Client: My target is the bacterial glycine cleavage system H protein: MTNGALKISQDHVWVQTNGEGAQVGISDFAAEALGTIIYVELPEVGDEVTRGDSFAAVESGKASVELPAPISGHVLKVNEKLEDSPDLINQDTYGKGWIVVLEMKDATELDELMSKPDYDLFVAGAAEG

My starting minibinder is: EETQARLLRVLGPYLEEDDRAALRGIEDPLDPTERETRRMWELFRKYRRIYRRWWREDRARRR

The two are predicted to dock like this:
Amino acid sequence: MTNGALKISQDHVWVQTNGEGAQVGISDFAAEALGTIIYVELPEVGDEVTRGDSFAAVESGKASVELPAPISGHVLKVNEKLEDSPDLINQDTYGKGWIVVLEMKDATELDELMSKPDYDLFVAGAAEG
Amino acid sequence: EETQARLLRVLGPYLEEDDRAALRGIEDPLDPTERETRRMWELFRKYRRIYRRWWREDRARRR
């Protein structure tokens, strides 16, 4: 059983599809920039999510950031472990640091997102100027 | 927005005096110390119900 390809938006929000749906979290670049995550505001199961709208928020000691949805759908699951261990986002960004699982409304929205290698070039290019 | 500012703005009416003083005592909100960061984490846990309610109402208002 294999996971789908990891895709990441320009807003630093990743998506990885699997048999349960589309897992969503923030990228390693974003987690590094924010520092230790101390709070995550989770949506409720069943909430509708529209691409581009805020679906969650993360708070570090430095900043509060609302997360734009990379795809549209509805919330199947939320990672309740983030309520007591929000720094899982830093520790295991693409694994245990997932935030929600969405049921995708339109899987073609994934085609507008970057592969991890393309995302790494995107953030490296922004840093160089 | 800085986390200190967010906490003061959202939780301000509900903060106990010691909690408010701890937030106002943060010397550099853009670069809080490890101790200051842990204190903010504790405040999120202590006031979680209030903060979660505010966030959900704010999102509903924006739809």
């Amino acid at each position: 059983m294999t996971n789908g390809a990891l895709k990441i938006s320009q807003d630093h929000v990743w998506v990885q599809t699997n048999g349960e749906g589309a897992q969503v979290g923030i990228s390693d670049f974003a987690a590094e920039a924010l520092g230790t995550i101390i709070y995550v505001e989770l949506p409720e199961v069943g909430d509708e999510v529209t691409r581009g709208d805020s679906f969650a928020a993360v708070e570090s000691g430095k900043a509060s950031v609302e997360l734009p949805a990379p795809i549209s759908g509805h919330v199947l699951k939320v990672n309740e472990k983030l309520e007591d261990s929000p720094d899982l986002i830093n520790q295991d960004t693409y694994g245990k640091g997932w935030i929600v699982v969405l049921e995708m409304k339109d899987a073609t929205e994934l085609d507008e997102l970057m592969s991890k290698p393309d995302y790494d070039l995107f953030v490296a290019g922004a840093a160089e100027g | 927005e800085e986390t200190q500012a967010r906490l003061l703005r959202v939780l301000g009416p509900y903060l106990e005096e010691d909690d408010r003083a701890a937030l106002r005592g943060i010397e550099d909100p853009l670069d809080p110390t490890e101790r200051e960061t842990r204190r903010m984490w504790e405040l999120f846990r202590k006031y979680r119900r209030i903060y979660r309610r505010w966030w959900r109402e704010d999102r509903a208002r924006r739809r």

What is the site like?

Consultant: It centres on the target's strand residues I38, Y39, E41 and E59. On one side lies a loop, S60 to A63, followed by S64. Acidic E44, E66, E83 and D84 line the edges. The binder lays its third helix across this surface, while its N-terminal end meets the loop. All structures here are computed, as is every verdict on whether binding rises, falls or holds.

Client: Would you expect T3V to loosen the binder's hold on the target?

Consultant: Yes, the predicted hold loosens. T3, in the binder's first helix, hydrogen-bonds to the backbone of target S60 and A63. Valine is similar in shape but lacks the hydroxyl, which may be the reason, though the mutant has no reliable pose to inspect.

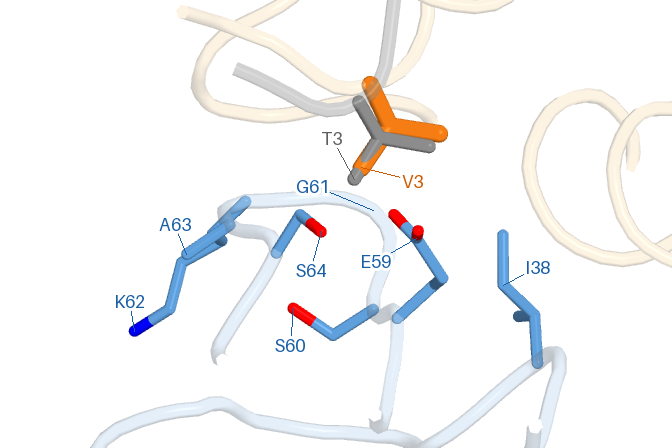
T3V beside target S60, A63 and S64, with the old side chain gray, the new one orange and target residues blue. The close-ups each come from a single predicted structure, whose polar contacts are dashed; some don't hold up in repeat predictions, and the text doesn't count them.

Client: Can you tell me whether E2L makes it a weaker binder?

Consultant: Yes, much weaker in the prediction. E2, just before the first helix, only grazes target K62, and the leucine candidate cannot be placed with confidence. So slight a contact doesn't explain so large a loss.

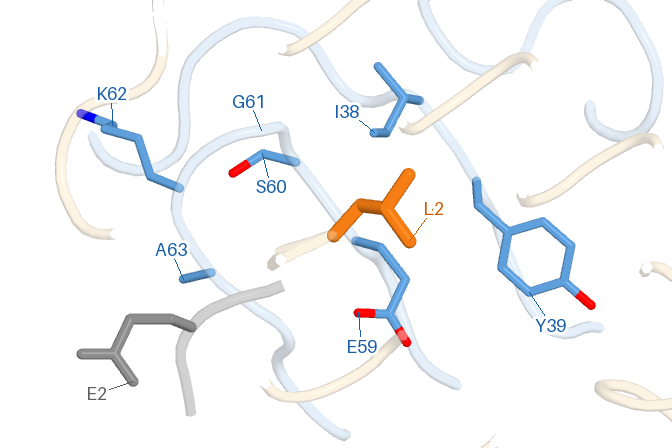
E2L, laid onto the parent's pose, near target G61, K62 and A63.

Client: Do T3Q, R45H and W55V together leave binding intact?

Consultant: No, they are predicted to impair it badly. In the parent, T3 bonds to the target loop, while on the third helix R45 pairs with target D84 and W55 rests on target E41 and A56. No dependable pose emerges, and any of these mutations could be responsible.

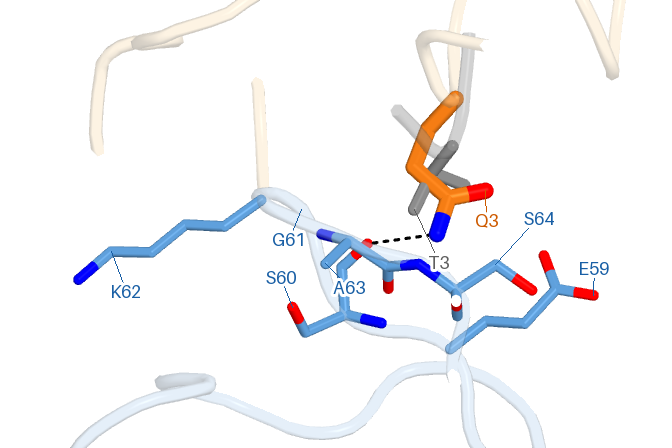
T3Q near target S60, A63 and S64.

Client: Would you expect W41K to loosen the hold?

Consultant: No, the modelled hold tightens, and this candidate becomes the parent. Lysine lies against target I38 and P86, as the tryptophan did, and binder R45 gains a hydrogen bond to the backbone of target D84. Lysine's hydrocarbon stem plausibly supplies enough packing, while its charge suits the acidic surroundings.

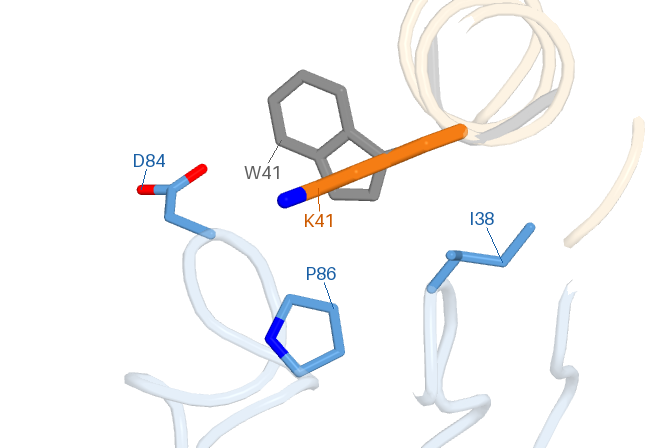
W41K with target I38, D84 and P86.

Client: Does F44I make it a weaker binder?

Consultant: Not weaker, just about equivalent as computed, so the parent stays. Isoleucine keeps phenylalanine's packing on target I38 and Y39 but no longer reaches E59. Binder Y51 picks up packing on target E59, and binder W55 on target Y39, though some other contacts lapse. An aromatic ring seems optional here.

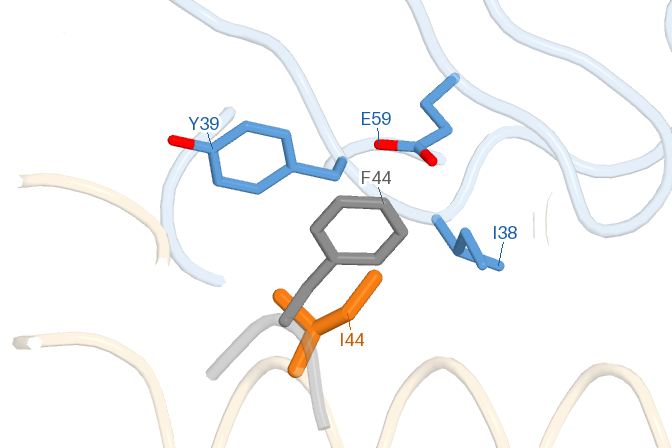
F44I with target I38, Y39 and E59.

Client: With K41 in place, does T3V leave binding intact?

Consultant: No, predicted binding drops sharply. The threonine's hydrogen bonds to the backbone of target S60, K62 and A63 vanish, and valine merely brushes the loop. Binder E1 and R6 also lose their bonds to target S64. Valine apparently gives up polar anchoring without gaining useful packing.

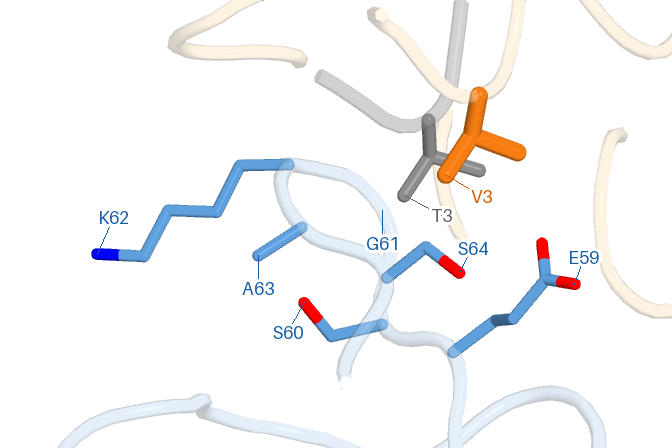
T3V in the K41 parent, beside target S60, K62, A63 and S64.

Client: Would you expect T3V, L43I and F44I together to loosen the hold?

Consultant: No, they tighten it in the prediction, and all three enter the parent. V3 now packs against target A63 and S64. I44 covers target I38 and Y39, binder W55 gains contact with Y39, and binder R48 pairs with target D84. Binder position 43 makes no lasting contact with either side chain.

Alone, T3V hurts and F44I is neutral. The combination may seat the binder differently enough for valine to fit, but no single mutation can take the credit.

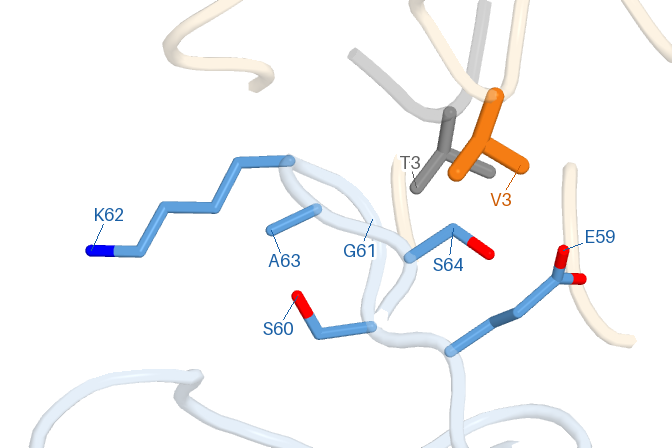
T3V, from the triple mutant, beside target A63 and S64.

Client: I wonder whether V3A, R48Y and Y51V make it a weaker binder.

Consultant: Yes, far weaker by prediction, with no trustworthy pose. Alanine shortens the side chain resting on target A63 and S64, and tyrosine removes the charge paired with target D84. Valine replaces Y51, which packs on target Y39 and E59 and hydrogen-bonds to E59. Their separate costs are unknown.

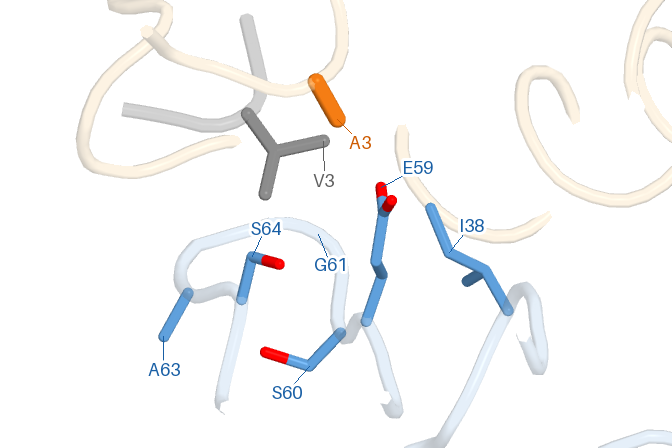
V3A near target S60, A63 and S64.

Client: Does V3K leave binding intact?

Consultant: No, computed binding suffers heavily. Lysine trades valine's packing on target A63 and S64 for contact with G61 and E59, including a salt bridge to E59. That bridge evidently fails to compensate, perhaps because this spot favors a compact side chain close to the loop.

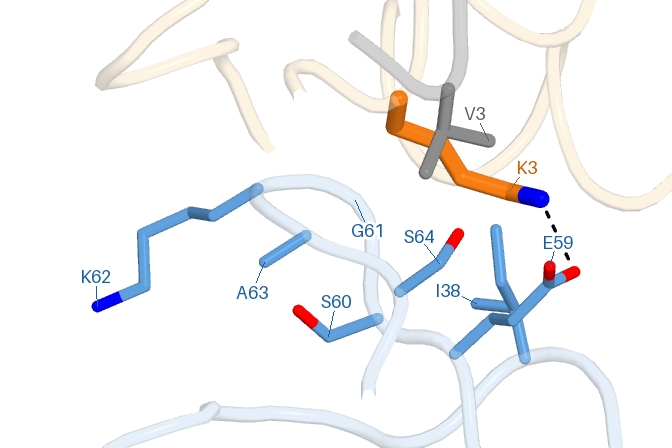
V3K with target E59, G61, A63 and S64.

Client: Would you expect P32I, I44L and R52Y to loosen the hold?

Consultant: Yes, the predicted hold is much looser, and the pose is uncertain. In the parent, loop residue P32 sits against target G61 and K62, I44 covers target I38 and Y39, and R52 only skims target Y39, E41 and E83. Losing proline's rigidity could matter, but the mutations cannot be separated.

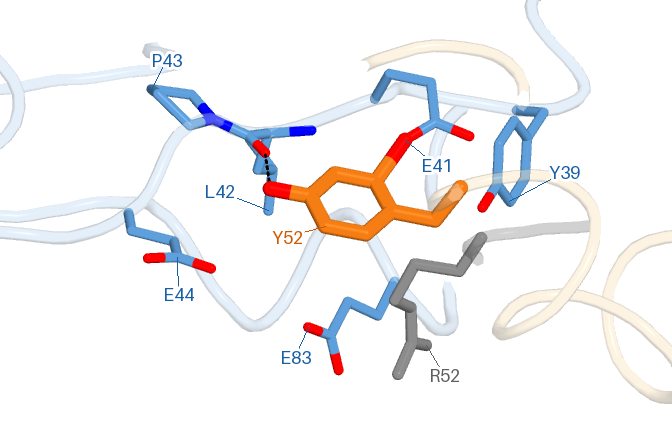
R52Y near target Y39, E41, E44 and E83.

Client: Do L30K, R56Q and R63Y make it a weaker binder?

Consultant: No, it is predicted to be roughly equivalent, and the parent stays. Binder position 30 hardly meets target K62 either way. Q56 gives up the salt bridge to target E44, and Y63 loses the hydrogen bond and packing at target S54. These outlying contacts appear dispensable, unless the mutations offset one another.

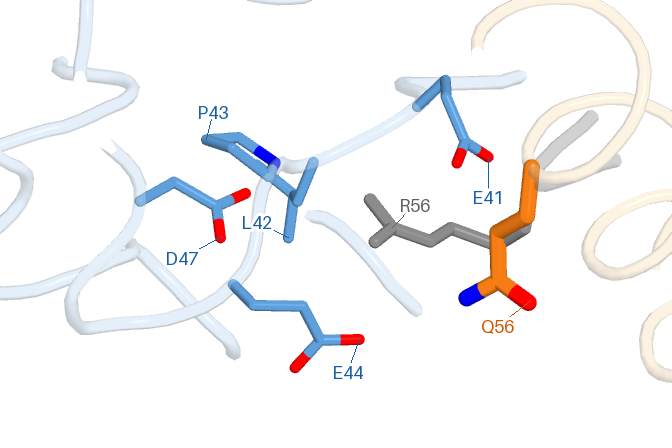
R56Q near target E41, E44 and D47.

Client: Do D31N, P32K and I44T leave binding intact?

Consultant: No, modelled binding falls a long way. N31 loses a faint contact with target K62. K32 hydrogen-bonds to the backbone of target G61 but no longer packs on K62. T44 still touches target Y39, but swaps packing on I38 for a bond to its backbone. The new hydrogen bonds may be poor substitutes for nonpolar contact, though no mutation is isolated.

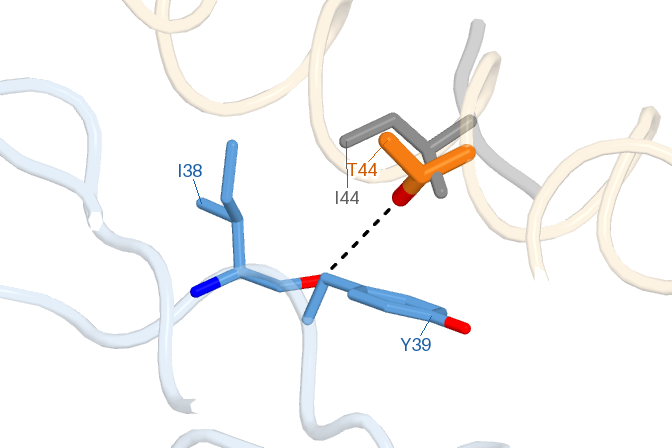
I44T with target I38 and Y39.

Client: Would you expect T37Q, K41I and Y51L to loosen the hold?

Consultant: Yes, the prediction is a far looser hold, without a credible pose. On the parent's third helix, T37 touches target G61, K41 lies on target I38 and P86, and Y51 bonds to target E59. Losing lysine's charge or tyrosine's hydroxyl might hurt, as might the longer glutamine.

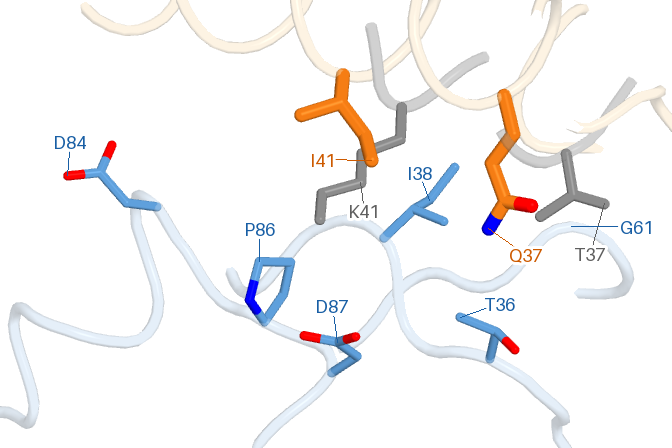
K41I and T37Q near target I38, G61, D84 and P86.

Client: Can you say whether V3R, L30Y and W55N make it a weaker binder?

Consultant: Yes, it is expected to be much weaker. R3 pairs with target E59 and touches G61, much as lysine did, and Y30 makes no stable contact. W55 spreads over target Y39, E41, A57, E59 and E66, a surface that the small asparagine scarcely reaches. Positions 3 and 55 are both plausible causes.

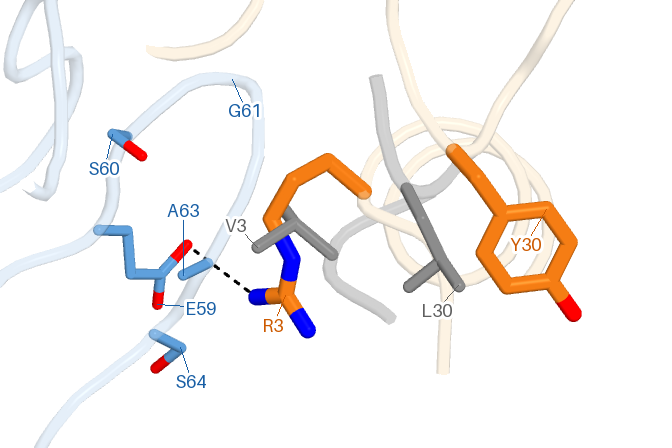
V3R and L30Y, with target E59, G61, A63 and S64.

Client: Do K41A, R45W and Y51F leave binding intact?

Consultant: No, they severely impair predicted binding, and no convincing pose remains. Alanine removes the long side chain lying on target I38 and P86. Tryptophan cannot form R45's salt bridge to target D84, and phenylalanine lacks Y51's hydroxyl for target E59. Which loss matters most is unresolved.

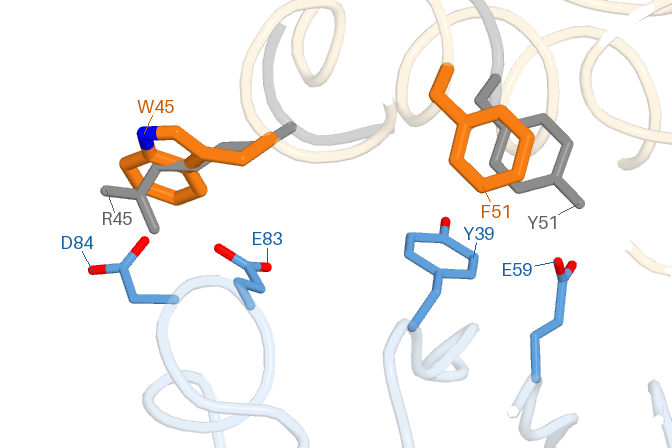
Y51F and R45W near target Y39, E59, E83 and D84.

Client: Would you expect R48E to loosen the hold?

Consultant: No, the computed hold is essentially unchanged, so the parent keeps R48. The salt bridge to target D84 goes, and the glutamate sits near the like charge of target E83. Binder R59 gains packing on target E41 and a bond to the backbone of A56. Those may compensate, or the original bridge may contribute little.

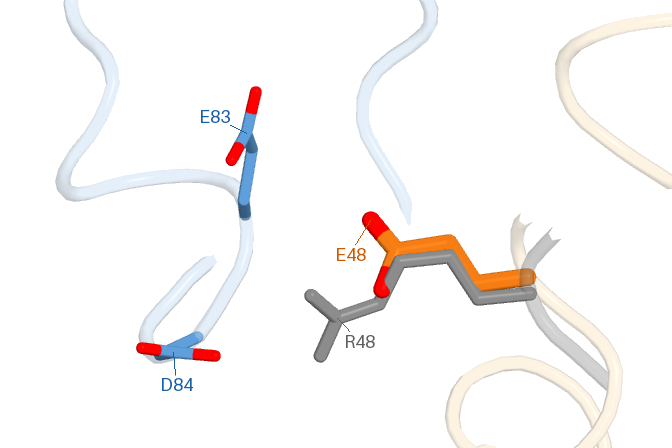
R48E beside target E83 and D84.

Client: Do R52H, R62K and R63T make it a weaker binder?

Consultant: Not weaker; predicted to be stronger, in fact, and all three are kept. Where R52 made only glancing contact, H52 packs on target E41 and hydrogen-bonds to E41 and E44. K62 on the binder preserves the salt bridge to target E66, T63 lets go of target S54, and binder R56 gains a bridge to target D47. Histidine's closer fit is an appealing explanation, but it isn't tested alone.

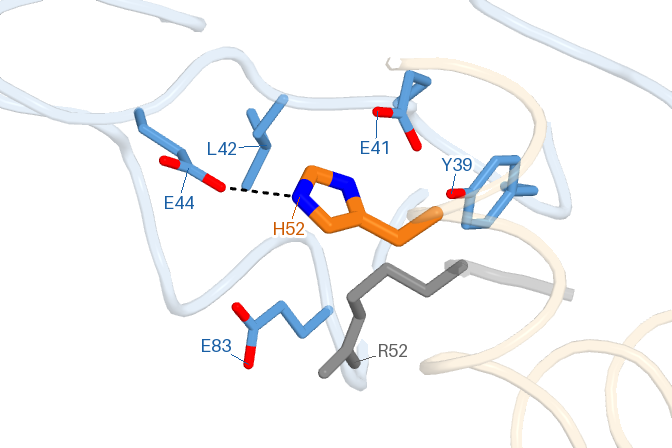
R52H with target Y39, E41 and E44.

Client: Which design is best overall?

Consultant: That last candidate, carrying T3V, W41K, L43I, F44I, R52H, R62K and R63T. It is predicted to bind far better than the starting design, with a confidently modelled interface.

Its sequence is: EEVQARLLRVLGPYLEEDDRAALRGIEDPLDPTERETRRMKEIIRKYRRIYHRWWREDRARKT

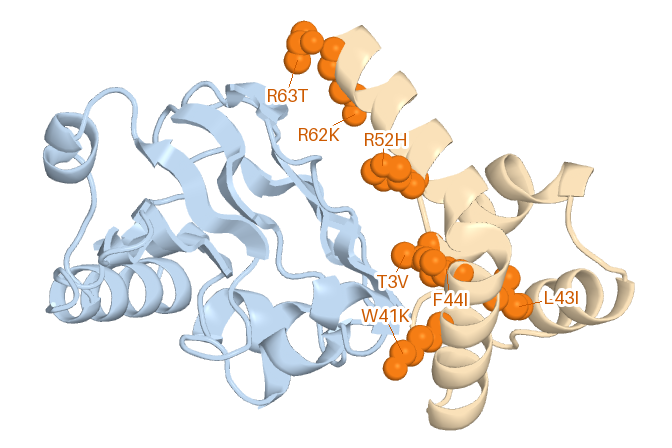
The final complex, with the target pale blue, the binder pale orange and side chains that differ from the start as orange spheres.

Client: So what does this target want from a binder?

Consultant: The predictions favor nonpolar packing at the centre, with polar partners for the surrounding acids. Target I38 and Y39 take a hydrophobic residue at binder position 44, either phenylalanine or isoleucine. Beside I38 and P86, lysine does better than tryptophan at binder position 41.

Binder Y51 and W55 cover the target's strands, P32 meets its loop, and R45 pairs with its D84. Every candidate replacing one of these fares badly, though always alongside other mutations. Binder R6 pairs with target E59 but is never varied, and the best design adds H52 against target E41 and E44.

At binder position 3, the target loop favors something compact: threonine for hydrogen bonds, or valine when accompanied by I43 and I44. Avoid long basic side chains there, and be wary of leucine at position 2. Binder positions 48, 56 and 63 look more forgiving, so a salt bridge alone is a poor guide to predicted binding.